# Substitutions in a minibinder against a Hint domain-containing protein

The target is a Hint domain-containing protein from an unclassified Sagittula.

Target sequence: MTNRPNAQLRARHVVSREPLNAVCAGTLVLTLDGELPVEHLTPGDRIITRTSGTARLHRLRHRRITVEAVSIAHGTLGNARPDRDVVLPARQEILVRDWRASALFGASQALVPACRLIDGTYIRSLGRQRLDLFELHFEMPQILYADGLELAAVQCVTAPA

Starting binder: GREAFLRSETRRMSEIFVKEAGDPPDEYLFAVLKNYLKNYGYSEEEQERAVALAKEIMKRLRQ

The predicted pose of the binder on its target:
Amino acid sequence: MTNRPNAQLRARHVVSREPLNAVCAGTLVLTLDGELPVEHLTPGDRIITRTSGTARLHRLRHRRITVEAVSIAHGTLGNARPDRDVVLPARQEILVRDWRASALFGASQALVPACRLIDGTYIRSLGRQRLDLFELHFEMPQILYADGLELAAVQCVTAPA
Amino acid sequence: GREAFLRSETRRMSEIFVKEAGDPPDEYLFAVLKNYLKNYGYSEEEQERAVALAKEIMKRLRQ
């Protein structure tokens, strides 16, 4: 009587599913001062978020790295979202609130990595791409608005409870 | 089993497509269905059978 095959454990060991919540340079982030390119933000800026209404940006981390990337065509996710064609890390978490949430995830809304939305037509894998990425760090979990998409930000894990 | 899951998920998704999706062309909705099933390991042939079933279900729901 064996519960779990070793194959399941090896899959977990080999496959990292950690999110990569970051947006490309030039992404317009909704703030109290309007939509601003992400690279123009500074710590202390007041960002408009779904989660809290507003939240202060704690830290902005900039990296140029090669990652799996996904493209999303303008308007694909309902309500004219995104506002233009976008490229995201495949592991960027997106809040989905249209018919895809129920169809693909059995929920009225779902926070999922972009790669889980690939459909081969409007949401496509781009393979590995060198991206110029900005991570927005907040003290609490936040969902921000970026090019019209609702995207998870990075929660700072700086203070022990 | 696998065949029952294929049929039940195809029916469930087809109902959602008719009730909620609205404007996307059916051809796109079928691509979404096929990718969903592909992620569950279904073959191209199984995916095409699901598309055929979805066409039948959506036609019936729209009359």
């Amino acid at each position: 009587m064996t519960n779990r095959p070793n194959a399941q454990l090896r899959a977990r060991h080999v496959v990292s599913r950690e999110p990569l919540n970051a947006v490309c340079a030039g992404t317009l982030v909704l703030t109290l001062d309007g939509e601003l390119p992400v690279e123009h933000l500074t710590p202390g800026d007041r960002i408009i978020t779904r989660t809290s209404g507003t939240a202060r940006l704690h830290r902005l981390r900039h990296r140029r790295i090669t990652v799996e990337a996904v493209s999303i065509a303008h308007g694909t996710l309902g309500n004219a979202r995104p506002d233009r064609d976008v490229v995201l890390p495949a592991r960027q978490e997106i809040l989905v609130r249209d018919w895809r949430a129920s169809a693909l995830f059995g929920a009225s809304q779902a926070l999922v990595p972009a790669c889980r939305l690939i459909d081969g037509t409007y949401i496509r894998s781009l393979g590995r791409q060198r991206l110029d990425l900005f991570e927005l760090h907040f003290e609490m979990p936040q969902i921000l608005y970026a090019d019209g998409l609702e995207l998870a930000a990075v929660q700072c894990v700086t203070a022990p409870a | 089993g696998r065949e029952a899951f294929l049929r039940s998920e195809t029916r469930r998704m087809s109902e959602i497509f008719v009730k909620e999706a609205g404007d996307p062309p059916d051809e796109y909705l079928f691509a979404v269905l096929k990718n969903y099933l592909k992620n569950y390991g279904y073959s191209e042939e199984e995916q095409e059978r699901a598309v055929a079933l979805a066409k039948e279900i959506m036609k019936r729901l729209r009359q």

All structures and effects on binding described here are computer predictions, not measurements.

## 1. Position 35

What happens on changing the binder's asparagine 35 to tyrosine, in its second helix?

Result: Predicted affinity decreases sharply, and the starting design stays. Asn35 rests against target Asp119 and hydrogen-bonds to its backbone. Tyrosine spreads across target Ile118, Asp119 and Gly120 but gives up that bond, and the broader contact apparently does not compensate.

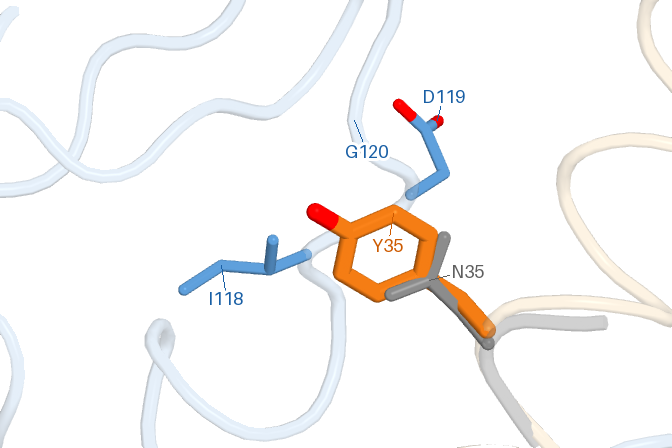
Asparagine 35 to tyrosine, with the old side chain in gray, the new one in orange, and target Ile118, Asp119 and Gly120 in blue. Only one of the repeated predictions is pictured each time, with dashes for its possible hydrogen bonds; the text goes by what most predictions agree on, which may be fewer bonds.

## 2. Positions 20 and 32

How does the binder fare with glutamate 20 to glutamine in the loop and valine 32 to leucine in the second helix?

Result: This mutant is predicted to bind worse and is set aside. Gln20 lies against target Trp99, which glutamate only grazes, and Leu32 reaches beyond Trp99 to target Leu104 and Asp119. Binder Ile16 and Pro24 gain contact with Trp99 while Ala21 loses it, and Asn35 moves its hydrogen bond to the backbone of target Ile118. Neither substitution can be blamed alone.

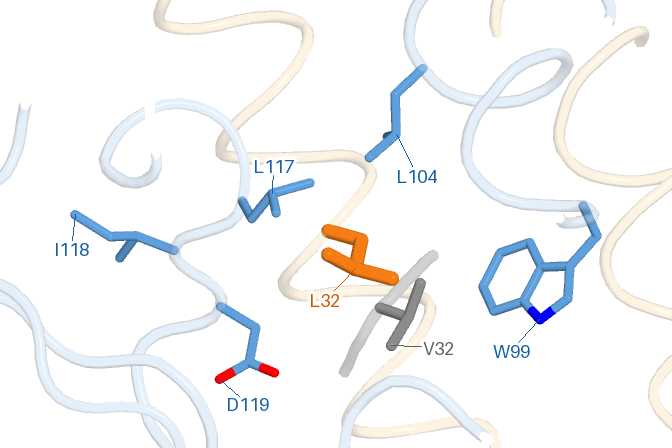
Valine 32 to leucine, with target Trp99, Leu104 and Asp119.

## 3. Position 35

What follows from changing asparagine 35 to leucine?

Result: Predicted affinity increases, making this the best design so far. Leucine cannot hydrogen-bond through its side chain, but it touches target Ile118 as well as Asp119, and pairing two aliphatic side chains may explain the gain.

Elsewhere, binder Ile16 and Glu20 settle against target Trp99, and Glu27 meets target Tyr122. Binder Arg12 loses its bond to the target's Ser102 backbone, and Tyr28 lets go of target Trp99 and Arg100. Leu35 is carried forward.

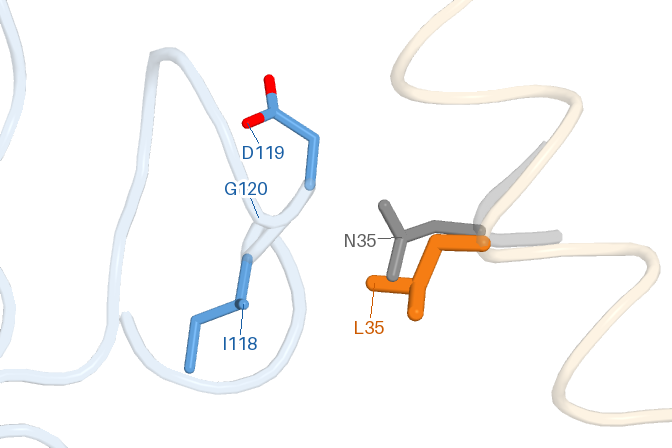
Asparagine 35 to leucine beside target Ile118, Asp119 and Gly120, with the old binder overlaid on the new pose.

## 4. Position 21

What is the effect of alanine 21 to glycine, in the binder's loop?

Result: The mutant is expected to be a much weaker binder and is dropped. Ala21 touches target Trp99, whereas Gly21 only brushes target Arg46 in a different binding arrangement. Losing the methyl group removes a nonpolar contact and may also loosen the loop.

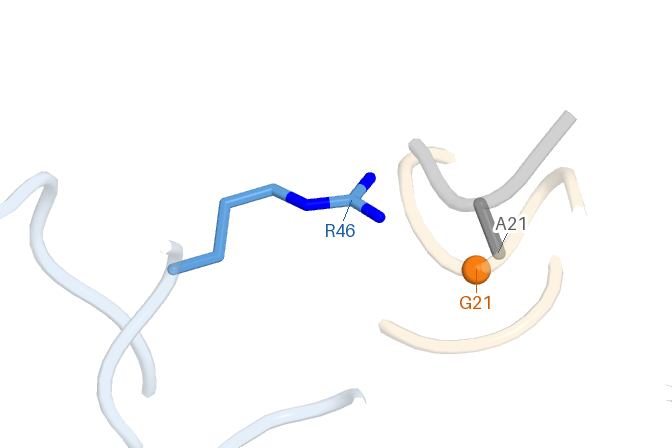
Alanine 21 to glycine near target Arg46, with the old binder overlaid on the new pose.

## 5. Position 28

How does the second helix respond to tyrosine 28 to phenylalanine?

Result: This is a poorer predicted binder, so tyrosine stays. Tyr28 lies against target Thr76 and Tyr122, while Phe28 meets target Asp33 with the binder docked differently. Only a hydroxyl is removed. Its polarity may suit the site, but the contacts do not show why it matters.

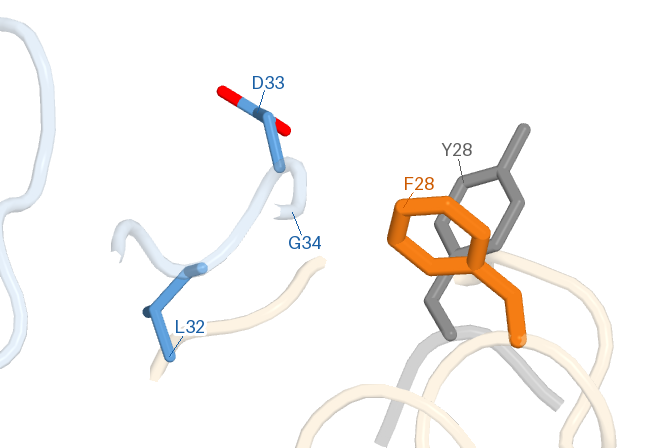
Tyrosine 28 to phenylalanine near target Leu32, Asp33 and Gly34, with the old binder overlaid on the new pose.

## 6. Positions 28 and 29

What if tyrosine 28 to phenylalanine comes with leucine 29 to phenylalanine?

Result: Predicted affinity falls steeply, and neither substitution is kept. In the best design so far, Tyr28 touches target Thr76 and Tyr122, and its helix neighbor Leu29 touches target Trp99. The mutant cannot be placed reliably on the target, so its contacts are unknown.

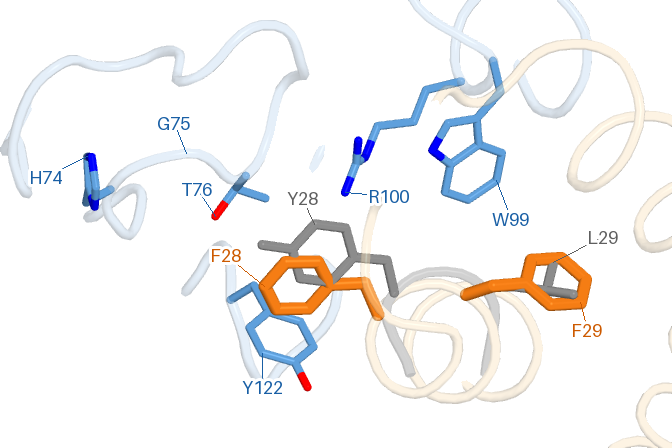
Tyrosine 28 to phenylalanine and leucine 29 to phenylalanine, overlaid on the earlier pose with target Thr76, Trp99 and Tyr122.

## 7. Positions 24 and 35

What comes of pairing proline 24 to aspartate with leucine 35 to tyrosine?

Result: The pair is far inferior by the score and is discarded. Pro24 sits in the binder's loop without a lasting target contact, while Leu35 meets target Ile118 and Asp119. No dependable complex emerges, and this mutant cannot separate the two effects.

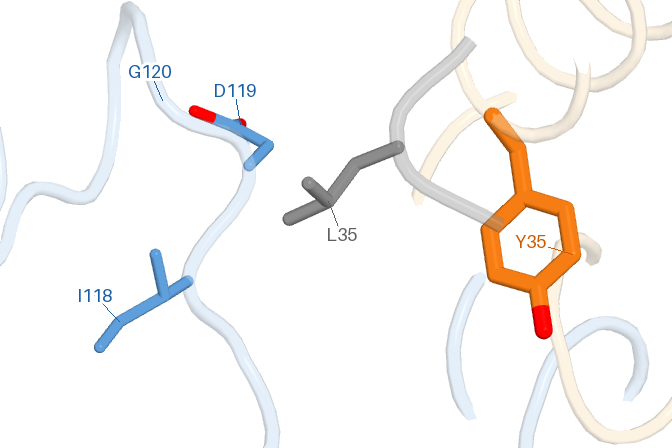
Leucine 35 to tyrosine, overlaid on the earlier pose with target Ile118, Asp119 and Gly120.

## 8. Positions 28 and 35

How do tyrosine 28 to isoleucine and leucine 35 to tyrosine perform together?

Result: The mutant is predicted to bind worse and is not retained. The binder docks differently, with Ile28 against target Asp33. Tyr35 touches target Leu30, Glu35 and Asp83, and hydrogen-bonds to Asp83 and the Gly148 backbone. These new bonds seem not to make up for leaving the earlier arrangement.

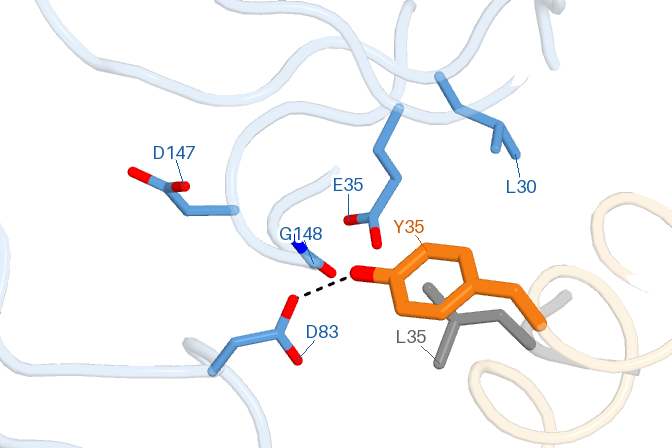
Leucine 35 to tyrosine among target Leu30, Glu35, Asp83 and Gly148, with the old binder overlaid on the new pose.

## 9. Positions 17 and 31

What happens with phenylalanine 17 to methionine in the first helix and alanine 31 to asparagine in the second?

Result: A much weaker binder is expected, and both original residues stay. Phe17 leans on target Trp99, and Ala31 fits against target Asp119 and Tyr122. The mutant's placement is uncertain. Losing an aromatic partner for Trp99 could matter, as could crowding a larger polar group into alanine's space.

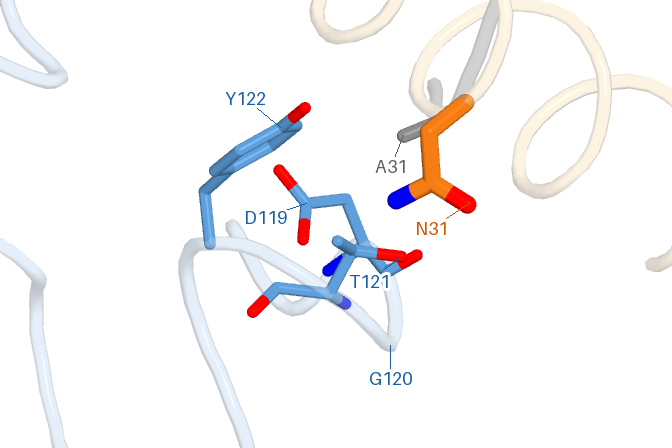
Alanine 31 to asparagine, overlaid on the earlier pose with target Asp119, Gly120, Thr121 and Tyr122.

## 10. Position 24

What does proline 24 to aspartate do alone?

Result: Predicted affinity decreases greatly, so proline remains. Neither residue holds a consistent target contact, yet the binder shifts. Its Ile16 leaves target Trp99, Glu20 loses a hydrogen bond to target Ser102, and Glu27 parts from target Tyr122. Proline restricts the backbone and may hold the loop in a shape that positions both helices.

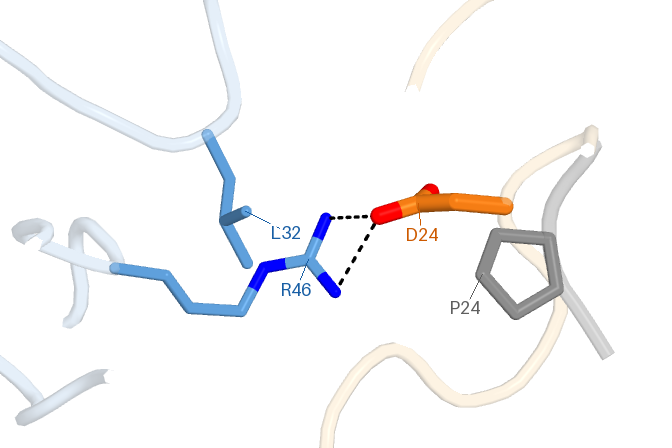
Proline 24 to aspartate with target Leu32 and Arg46, the old binder overlaid on the new pose.

## 11. Position 28

How does tyrosine 28 to isoleucine fare by itself?

Result: It gives a far poorer predicted binder and is dropped. Ile28 still reaches target Tyr122 but not Thr76, and binder Glu20 loses its hydrogen bond to target Ser102. A shorter, branched side chain probably cannot span the surface that tyrosine covers.

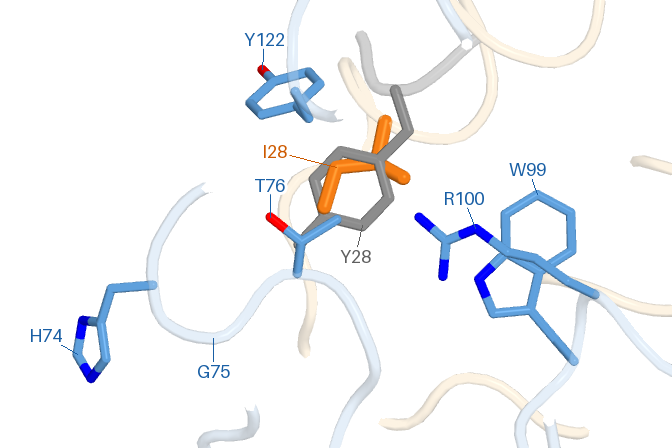
Tyrosine 28 to isoleucine, with target Thr76, Trp99, Arg100 and Tyr122.

## 12. Position 29

What is the effect of leucine 29 to phenylalanine alone?

Result: The mutant is predicted to bind much worse, and leucine stays. Leu29 sits against target Trp99, but with phenylalanine no trustworthy arrangement is found. The rigid ring may fit poorly here, which would also agree with mutant 6.

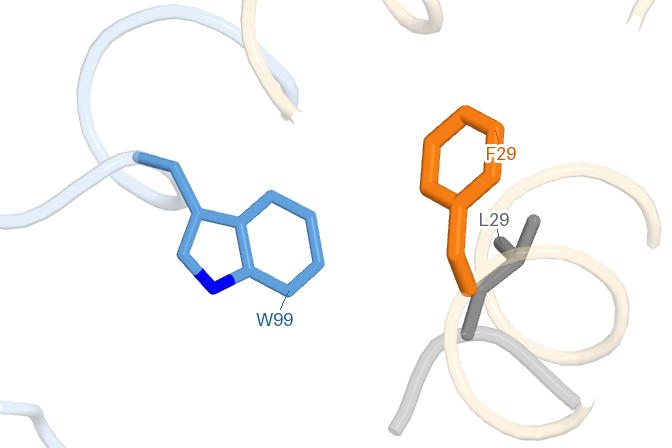
Leucine 29 to phenylalanine, with target Trp99.

## 13. Positions 12 and 17

What follows from arginine 12 to phenylalanine plus phenylalanine 17 to methionine, both in the first helix?

Result: There is a large decrease in predicted affinity, and the pair is discarded. Before the change, Arg12 hydrogen-bonds to the backbone of target Ala103, and Phe17 touches target Trp99. Afterward the binder sits differently, with Phe12 against target Arg50 and Gly53 and Met17 lacking a stable partner. Both Met17 mutants fare badly, but neither isolates that substitution.

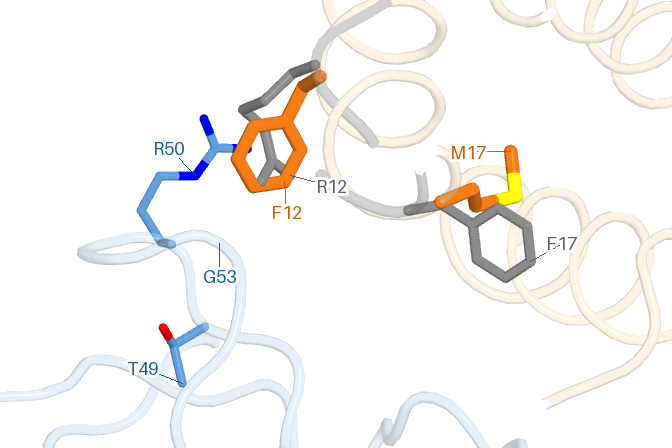
Arginine 12 to phenylalanine and phenylalanine 17 to methionine with target Thr49, Arg50 and Gly53, the old binder overlaid on the new pose.

## 14. Positions 20 and 27

What comes of glutamate 20 to serine in the loop and glutamate 27 to serine in the second helix?

Result: This mutant is predicted to bind better and becomes the best design so far. Ser20 keeps contact with target Trp99 but lacks glutamate's hydrogen bond to target Ser102, and binder Ala21 leaves Trp99. Ser27 stays against target Tyr122 and adds a hydrogen bond to it.

That bond may help, as may carrying less negative charge toward a site containing target Asp119. The contributions cannot be separated, and both serines are carried forward with Leu35.

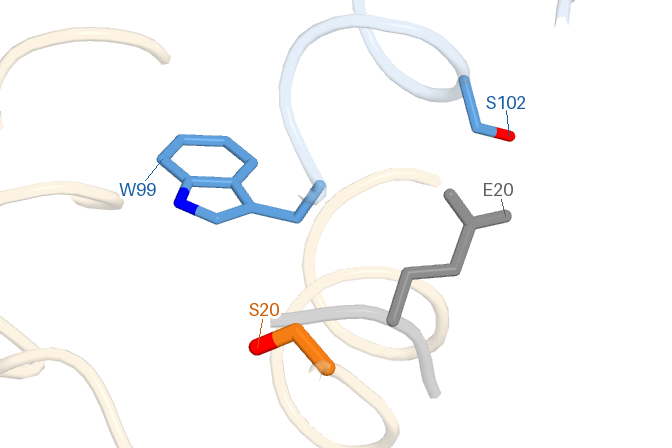
Glutamate 20 to serine, with target Trp99 and Ser102.

## 15. Position 24

With both serines present, what does proline 24 to aspartate do?

Result: By the score it is far inferior, and proline is retained. Pro24 only skims target Trp99, and the mutant has no reliable placement. So slight a contact hardly explains the loss, which again suggests a role in shaping the loop.

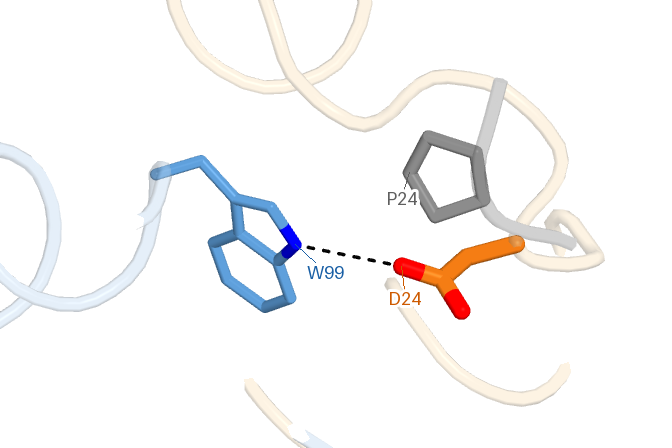
Proline 24 to aspartate, with target Trp99.

## 16. Position 35

How does leucine 35 to tyrosine fare alongside the serines?

Result: Predicted affinity drops sharply, so leucine stays. Tyr35 adds target Gly120 to the contacts with Ile118 and Asp119, but the binder shifts. Its Arg12 gains a bond to the target's Ser102 backbone, and its Pro24 and Tyr28 meet target Trp99. Meanwhile binder Ile16 leaves Trp99, and Ser27 loses both its contact and its hydrogen bond with target Tyr122. The bulky ring seems to fit only at a cost elsewhere.

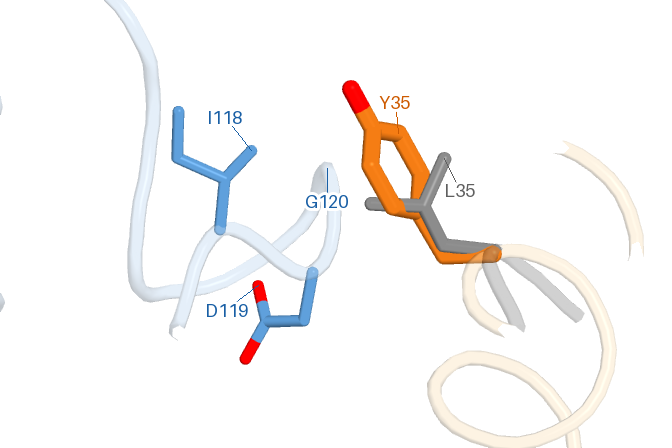
Leucine 35 to tyrosine, with target Ile118, Asp119 and Gly120.

## What this target wants from a binder

The best design overall is mutant 14, which combines asparagine 35 to leucine, glutamate 20 to serine and glutamate 27 to serine. It is predicted to bind far better than the starting design, and its interface is modelled with confidence.

Final binder: GREAFLRSETRRMSEIFVKSAGDPPDSYLFAVLKLYLKNYGYSEEEQERAVALAKEIMKRLRQ

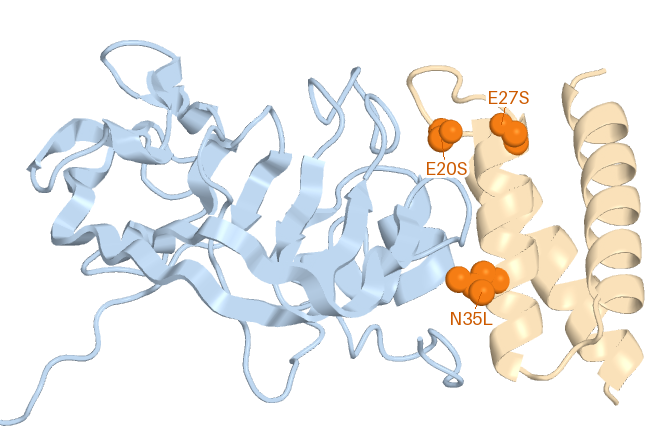
The final complex, with the target in pale blue, the binder in pale orange and the substituted side chains as orange spheres.

The predictions favor a largely nonpolar cradle for target Trp99, formed by binder Ile16, Phe17, Leu29 and Val32 with the small Ser20 alongside. Nearby, binder Met13 and Ile16 cover target Ala103, Arg12 hydrogen-bonds to its backbone, and binder Val32 and Tyr36 meet target Leu104.

Against the target's loops, they favor an aliphatic leucine at binder position 35, beside Ile118 and Asp119, and tyrosine at 28, spanning Thr76 and Tyr122. The small binder Ala31 fits against Asp119 and Tyr122. Serines at 20 and 27 are favored as a pair, with Ser27 hydrogen-bonding to Tyr122.

In the binder, the predictions argue against tyrosine at 35, phenylalanine at 29, and phenylalanine or isoleucine at 28. They also favor keeping Ala21 over glycine and Pro24 over aspartate, even though neither loop residue makes much contact in the final complex.